Scientist: The target is a DUF1599 domain-containing protein from Brachyspira, possibly just one domain of it.

Its sequence is MNTMNKEEQIKEWFNSLYEDFYIADITDIECLKSNIRSFKTNLKKQYKDFMAHNLKDLFMRSIGFLITKYKKDEYLILKQLETLLIKKNKDYNNSFDRTVDEYGYVVIAIRLEDKINRLNNLIKNNNEVKDESIEDTLLDIAGYSVLSLIYLENKELSND

The starting minibinder, 63 residues long, is MPREVREDLEFIRAWLRRERAETGSENVARALEIFERFVRENPDVDARGASELFNRLLDLVEA

Predicted starting complex, target first:
């Protein structure tokens, strides 16, 4: 039984993260591309536990990119993301969950792959001067990954 | 071995074992053999190398 509202679920997810967070190795875009390929494979098989692992990797690697490459403070970037997700949930009345409910898990794959493709294009065209779009894209990948992980956890609890 | 890489390798192994149990595929059995040999022969593999290995194993499984 899930008695927490979405804001509480987001806060709890980030509170629990500090017990298990680590800075991912500095990875290139190929690791993120491998993660989304794996997610799509597991989606076709409906291996929800492996889908969750893929999403955790996408989050950890995107945040790791921000911390190590773009020198973001670990605490501040995680707090920024938490605050952003809570605000978006209020502003859009939990539109993420409603969209996944309507269209299925494939929406997650489509949106994350679009962001990874955008990241790939920005990195290939970036001569180390233009970074704000890259940082926003990494934060978007991390945020969608968190919302997707919370969504999957809610479905597992509902199926108990 | 860095935690990220160890977890990636453990994920790949668990995935291959599930695929073997679900499908009985000889390609999956061969992919698992390739995986175990690679891990044994490459104790210094990094996150990029683990990702490249998994891509190759997915190609074999999906063949």
């Amino acid at each position: 039984m899930n008695t927490m509202n979405k804001e509480e679920q987001i806060k709890e997810w980030f509170n629990s993260l500090y017990e298990d967070f680590y800075i991912a190795d500095i990875t290139d875009i190929e690791c993120l591309k491998s993660n989304i390929r794996s997610f799509k494979t597991n989606l076709k098989k409906q291996y929800k536990d492996f889908m969750a692992h893929n999403l955790k990797d996408l989050f950890m690697r995107s945040i790791g990119f921000l911390i190590t490459k773009y020198k973001k403070d670990e605490y501040l970037i995680l707090k920024q993301l938490e605050t952003l997700l809570i605000k978006k949930n209020k502003d859009y009345n939990n539109s993420f969950d409603r969209t996944v409910d309507e269209y299925g898990y494939v929406v997650i794959a489509i949106r994350l792959e679009d962001k990874i493709n955008r990241l790939n294009n920005l990195i290939k065209n970036n001569n180390e001067v233009k970074d704000e779009s890259i940082e926003d894209t990494l934060l978007d990948i991390a945020g969608y990954s968190v919302l997707s992980l919370i969504y999957l956890e809610n479905k597992e609890l509902s199926n108990d | 071995m860095p935690r990220e890489v160890r977890e990636d390798l453990e994920f790949i192994r668990a995935w291959l074992r599930r695929e073997r149990a679900e499908t009985g595929s000889e390609n999956v059995a061969r992919a698992l053999e390739i995986f175990e040999r690679f891990v044994r022969e490459n104790p210094d593999v990094d996150a990029r190398g683990a990702s490249e290995l998994f891509n190759r194993l997915l190609d074999l499984v999906e063949a």

Where does it sit?

Colleague: On a mostly helical surface. The binder's first helix runs past target Tyr22, Arg61, Phe50 and Tyr47, while its third faces target Asp28, Ser34 and Arg37. All structures and outcomes here are computed, not measured, so real binding may differ.

Scientist: Does D8V make the binder stick better?

Colleague: No, predicted binding is far worse than for the starting design. In the first helix, binder Asp8 forms a salt bridge with target Arg61, despite lying near the like charge of target Asp57. With valine, no reliable pose emerges, suggesting that the bridge outweighs the repulsion.

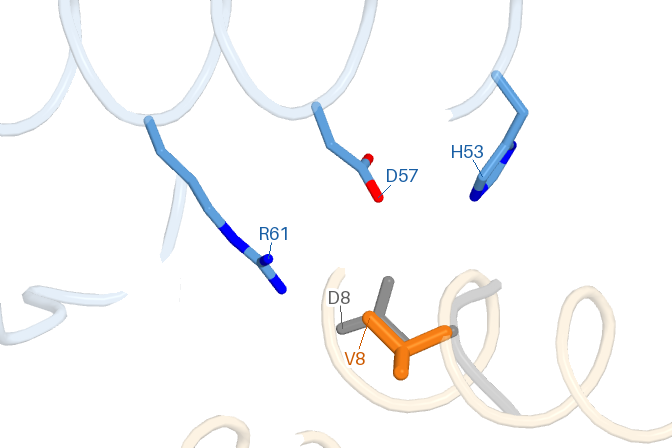
D8V overlaid on the earlier pose, with the old side chain gray, the new one orange, and target His53, Asp57 and Arg61 blue. Throughout, dashed lines are the polar contacts of just the one model drawn; the description keeps to bonds found in a majority of the models.

Scientist: True or false: R48N/L58I would boost affinity.

Colleague: False; predicted affinity stays about level. In the third helix, binder Asn48 trades arginine's salt bridge to target Asp28 for a hydrogen bond, and Ile58 rests against target Arg37 as leucine does. Some first-helix contacts shift, but these substitutes seem adequate. The starting design remains the current lead.

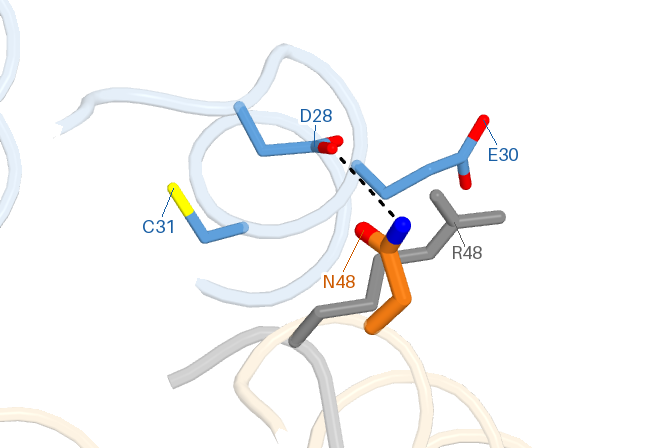
R48N beside target Asp28, Glu30 and Cys31.

Scientist: How does F11L compare with the current lead?

Colleague: It probably underperforms by a wide margin. Binder Phe11, midway along the first helix, lies against target Phe50 and His53, and the leucine variant has no convincing placement. Leucine is also hydrophobic, but may lack the broad, flat face that suits those rings.

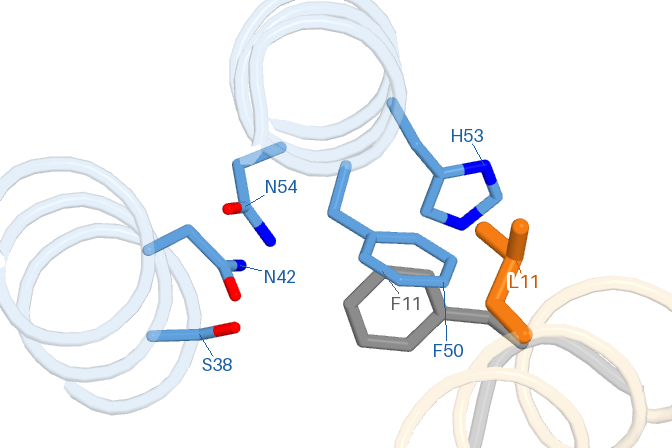
F11L overlaid on the earlier pose, near target Phe50 and His53.

Scientist: What consequence does L58H/E62T have?

Colleague: Binding is expected to become much weaker, with no dependable pose. Binder Leu58 leans on target Arg37, while Glu62 pairs with its charge. Histidine is more polar than leucine and threonine is uncharged, so both interactions could suffer, though their effects can't be separated.

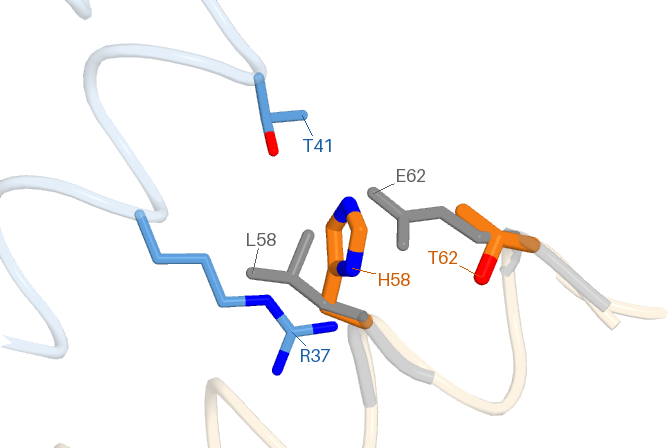
L58H/E62T overlaid on the earlier pose, near target Arg37 and Thr41.

Scientist: How's binding affected by R18K/R48N/L58M?

Colleague: Very negatively in the prediction, which leaves the complex unresolved. Binder Arg18 lies against target Tyr47 and Phe50 and bridges to Asp49. Lysine keeps the charge but lacks arginine's flat end, which may matter beside rings. The replacements facing target Asp28 and Arg37 could also contribute.

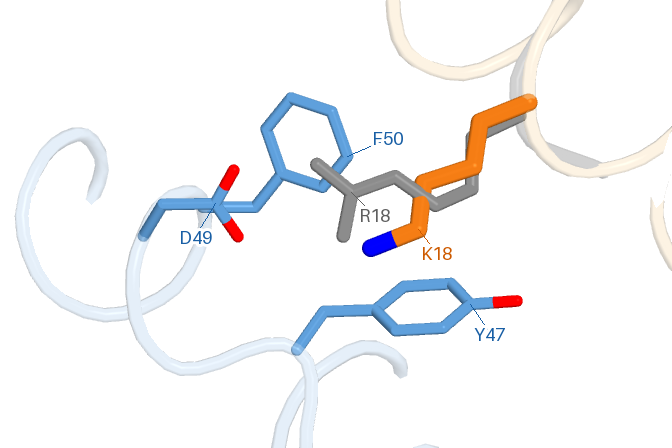
R18K overlaid on the earlier pose, near target Tyr47, Asp49 and Phe50.

Scientist: Does W15L improve the binder's hold?

Colleague: No, modelled binding is far worse. Binder Trp15 touches target Phe50 and hydrogen-bonds to Asn42, whereas leucine yields no trustworthy pose. Its smaller, nonaromatic side chain may cover this patch poorly.

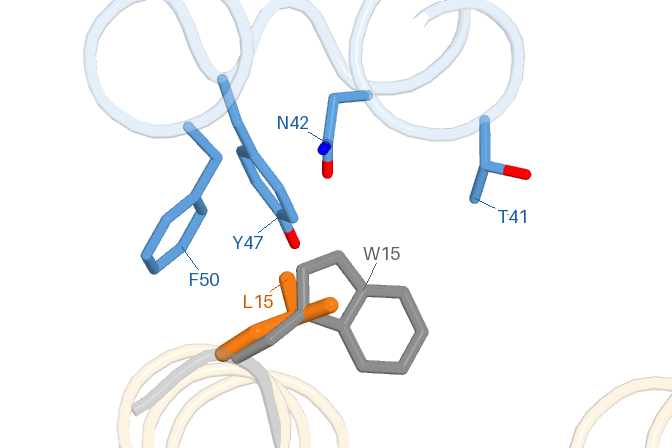
W15L overlaid on the earlier pose, near target Asn42, Tyr47 and Phe50.

Scientist: True or false: E7D would raise affinity.

Colleague: True, predicted affinity rises greatly, and this variant becomes the current lead. Binder Glu7 and Asp7 both hydrogen-bond to target Tyr22, in a loop, so the contacts don't explain the gain. Perhaps the shorter side chain gives up less flexibility to make the same bond.

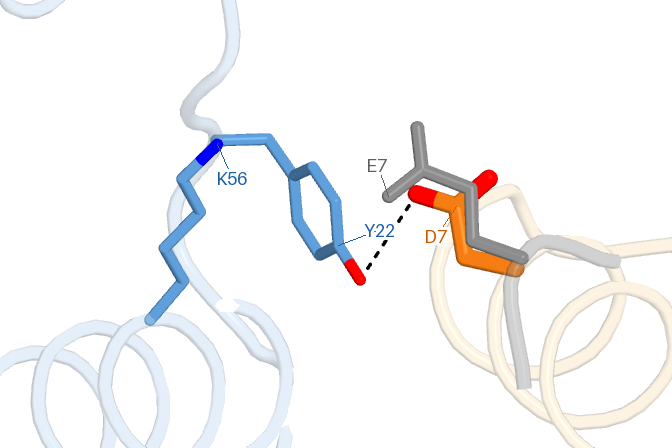
E7D beside target Tyr22 and Lys56.

Scientist: Evaluate R3V/R18M/A47Q against the current lead.

Colleague: It probably falls far short, and it adopts a different pose. Binder Arg3 rests on target Tyr22 and Arg18 on target Tyr47 and Phe50, but neither replacement keeps a steady contact. Binder position 47 goes from brushing target Ile26, Cys31 and Arg61 to grazing Lys71 and Lys72. No single replacement can be blamed.

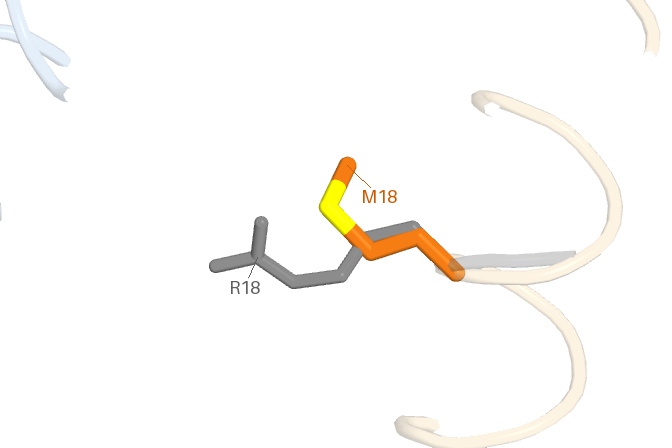
R18M in an overlay of the two binders, with no target residues drawn.

Scientist: What does R48I do to binding?

Colleague: It is predicted to weaken it greatly. Binder Ile48 still touches target Asp28, but loses the salt bridge and the contact with Glu30. Binder Asn55 also loses its hydrogen bond to target Ser34. A hydrocarbon side chain seems poorly suited to this acidic patch.

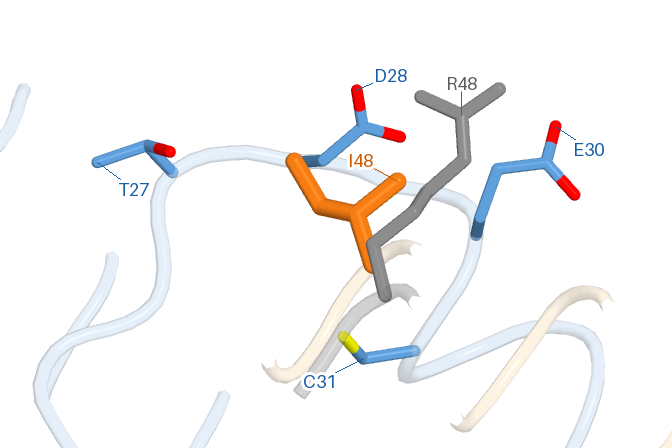
R48I beside target Asp28, Glu30 and Cys31.

Scientist: How's binding affected by F11L now that the binder carries Asp7?

Colleague: Very negatively again, according to the model. Binder Phe11 still meets target Phe50 and His53 in the current lead, and leucine again leaves the placement uncertain. Asp7 apparently can't make up for the missing ring.

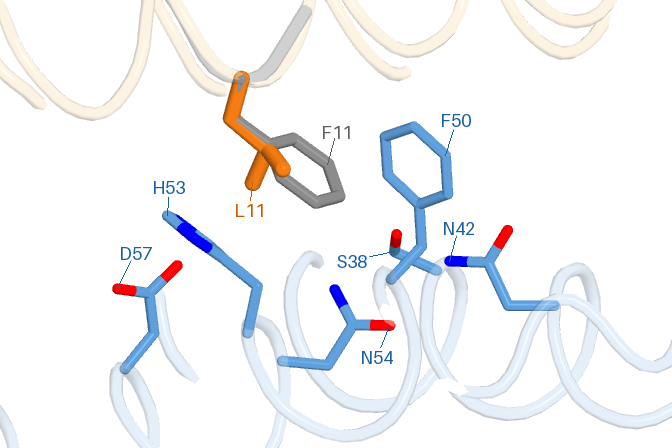
F11L overlaid on the earlier pose, near target Phe50, His53 and Asp57.

Scientist: Does R3L/E4D make it stick better?

Colleague: No, computed binding is much worse, without a credible pose. Binder Arg3 lies against target Tyr22, while Glu4 touches target Tyr22 and Ala24, bonds to the Asp25 backbone and bridges to Arg61. Aspartate might bring charge to this loop without reaching those partners, or losing Arg3 might be responsible.

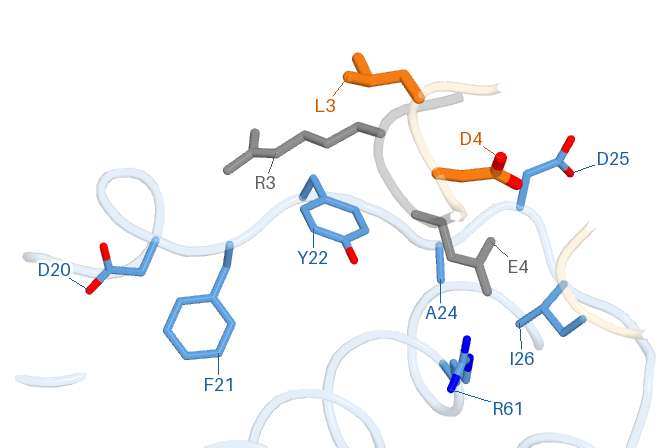
R3L/E4D overlaid on the earlier pose, near target Tyr22, Ala24, Asp25 and Arg61.

Scientist: True or false: R48Q would boost affinity.

Colleague: False; expected affinity drops sharply. Glutamine can't reproduce binder Arg48's salt bridge to target Asp28, and no reliable pose forms. Yet neutral asparagine is tolerated alongside L58I, so charge can't be the whole explanation. Side-chain geometry may matter too.

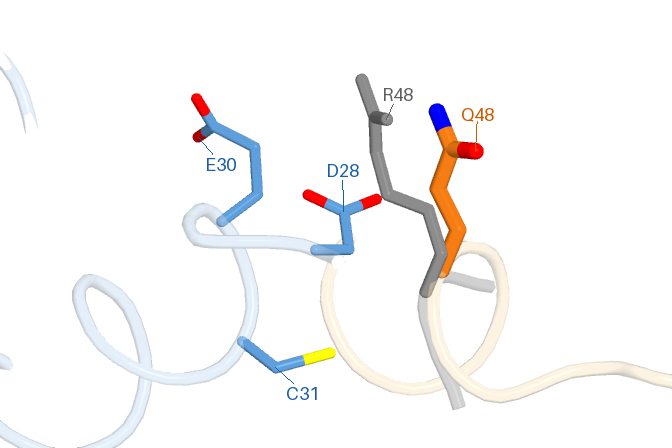
R48Q overlaid on the earlier pose, near target Asp28, Glu30 and Cys31.

Scientist: How does E4V/E19D/S51T compare with the current lead?

Colleague: It probably outperforms it, and so takes its place. Binder Val4 gives up glutamate's polar bonds but stays against target Ala24. Binder Asp19 keeps the salt bridge to target Lys45 and the hydrogen bond to Tyr47, and now also nestles against that ring. Binder Thr51 meets target Glu30, whereas serine only skims Cys31 and Ser34. Closer packing may explain the gain, but the credit can't be divided.

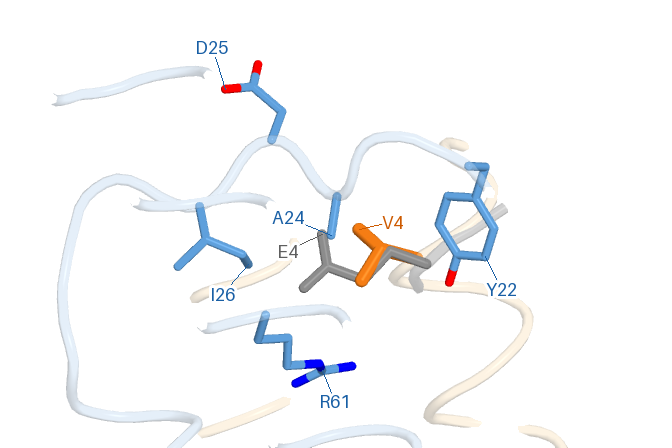
E4V beside target Tyr22, Ala24, Ile26 and Arg61.

Scientist: What consequence does F11L/D19E have?

Colleague: Modelled binding becomes far weaker, with no settled pose. Binder position 19 returns to a longer acid beside target Lys45, and position 11 loses its ring against target Phe50 and His53. Given its effect alone, F11L could account for the result.

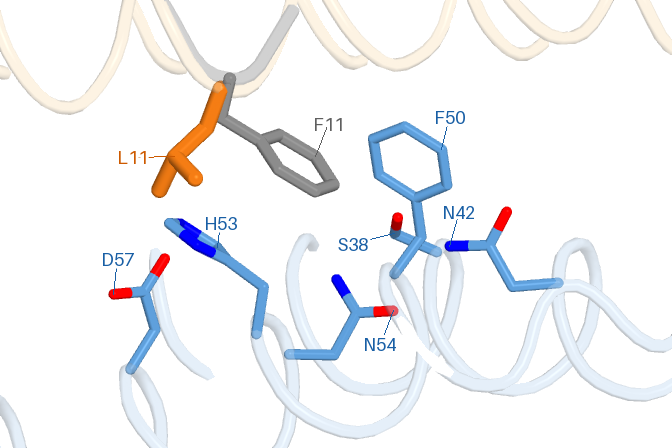
F11L overlaid on the earlier pose, near target Phe50, His53 and Asn54.

Scientist: How's binding affected by R3V/F11A/R48M?

Colleague: Very negatively, with no convincing complex predicted. The binder loses Arg3 against target Tyr22, Phe11 against target Phe50 and His53, and the charge that pairs with target Asp28. Alanine fills even less space than leucine, making it a plausible cause, though not an isolated one.

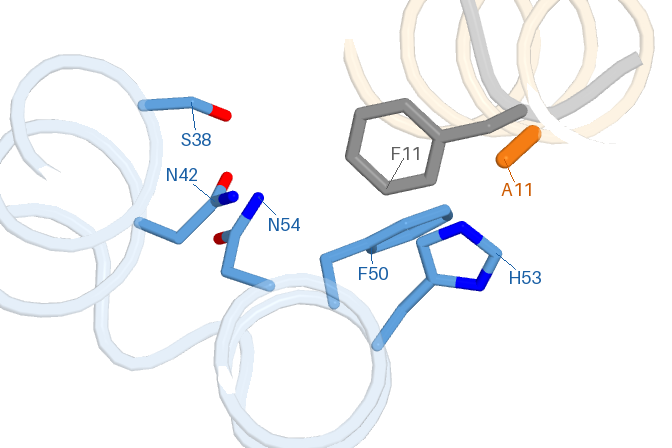
F11A overlaid on the earlier pose, near target Phe50 and His53.

Scientist: Does R18E/D19E give a better grip?

Colleague: No, predicted binding is much worse. Binder Glu18 still touches target Tyr47 and Phe50, but replaces a salt bridge to Asp49 with a like charge. Binder Glu19 keeps its bridge to target Lys45 but loses the hydrogen bond to Tyr47. Repulsion and a poorer fit could both contribute.

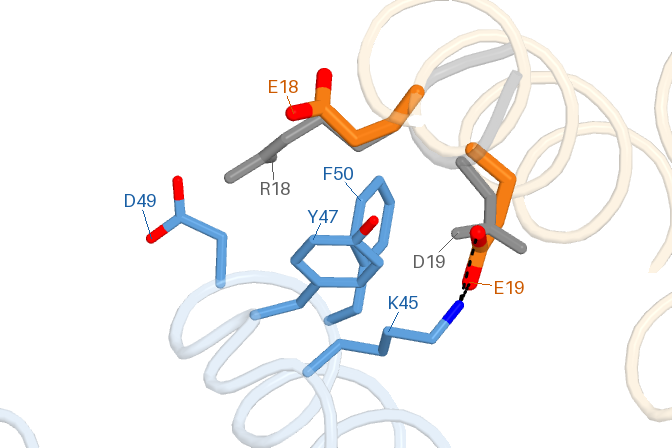
R18E/D19E beside target Lys45, Tyr47, Asp49 and Phe50.

Scientist: True or false: D19K/E22D would increase affinity.

Colleague: False; computed affinity falls steeply, and the pose is undetermined. Binder Lys19 would face target Lys45 with a like charge, which probably hurts. Shortening binder Glu22 may also remove its contact with target Tyr47.

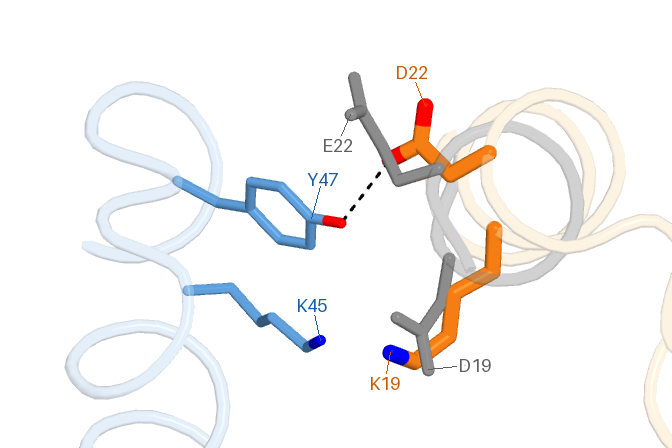
D19K/E22D overlaid on the earlier pose, near target Lys45 and Tyr47.

Scientist: Evaluate W15F/R18H against the current lead.

Colleague: It probably outperforms it and is carried forward. Binder Phe15 lacks tryptophan's hydrogen bond to target Asn42, but fits against Thr41, Asn42, Tyr47 and Phe50. Binder His18 gives up the bridge to target Asp49 while staying against Tyr47 and Phe50. Elsewhere, binder Val4 gains contact with target Tyr22 and Ile26, and Thr51 shifts from target Glu30 to Cys31. Ring packing seems to outweigh the lost polar bonds, though neither replacement is assessed alone.

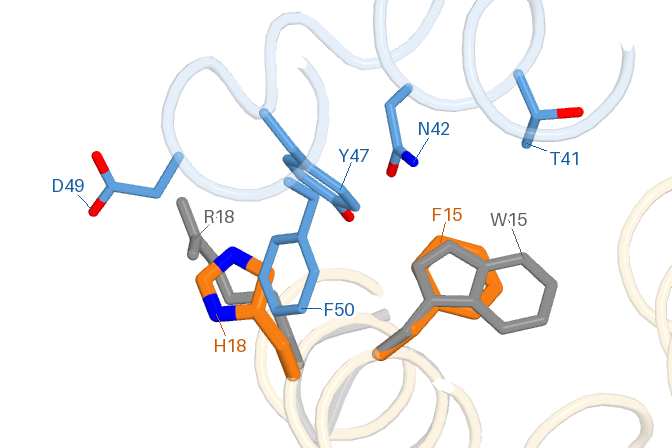
W15F/R18H beside target Thr41, Asn42, Tyr47, Asp49 and Phe50.

Scientist: Which design comes out best overall?

Colleague: That one, carrying E4V/E7D/W15F/R18H/E19D/S51T. It is predicted to bind far better than the starting design, with a confidently modelled interface.

Its sequence is MPRVVRDDLEFIRAFLRHDRAETGSENVARALEIFERFVRENPDVDARGATELFNRLLDLVEA

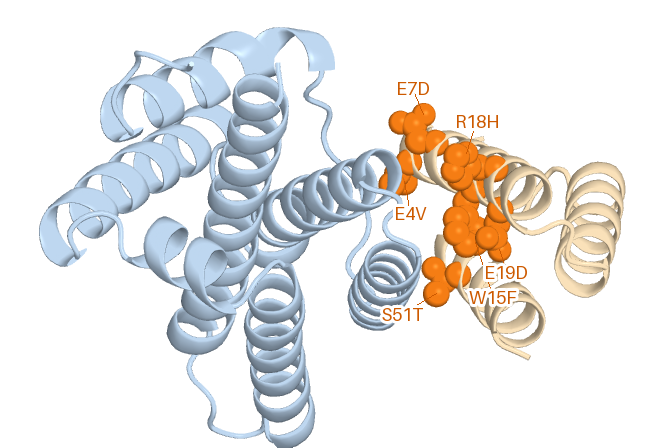
The final complex, with the target pale blue, the binder pale orange, and side chains that differ from the start as orange spheres.

Scientist: So what does this target want from a binder?

Colleague: The predictions favor flat side chains along the first helix, facing target Tyr47, Phe50 and His53: Phe11, with Phe15 and His18 supported as a pair. They favor acids around that core, with binder Asp7 toward target Tyr22, Asp8 toward Arg61, and Asp19 toward Lys45 and Tyr47. Compact Val4 and Thr51 also appear suitable, though they arrive together with Asp19.

On the third helix, they favor keeping binder Arg48 opposite target Asp28, and Leu58, Asp59 and Glu62 around target Arg37, although Asp59 is never varied.

They argue against leucine at binder position 11 or 15, valine at 8, and isoleucine or glutamine at 48. With less certainty, they also discourage placing like charges opposite target Lys45 or Asp49.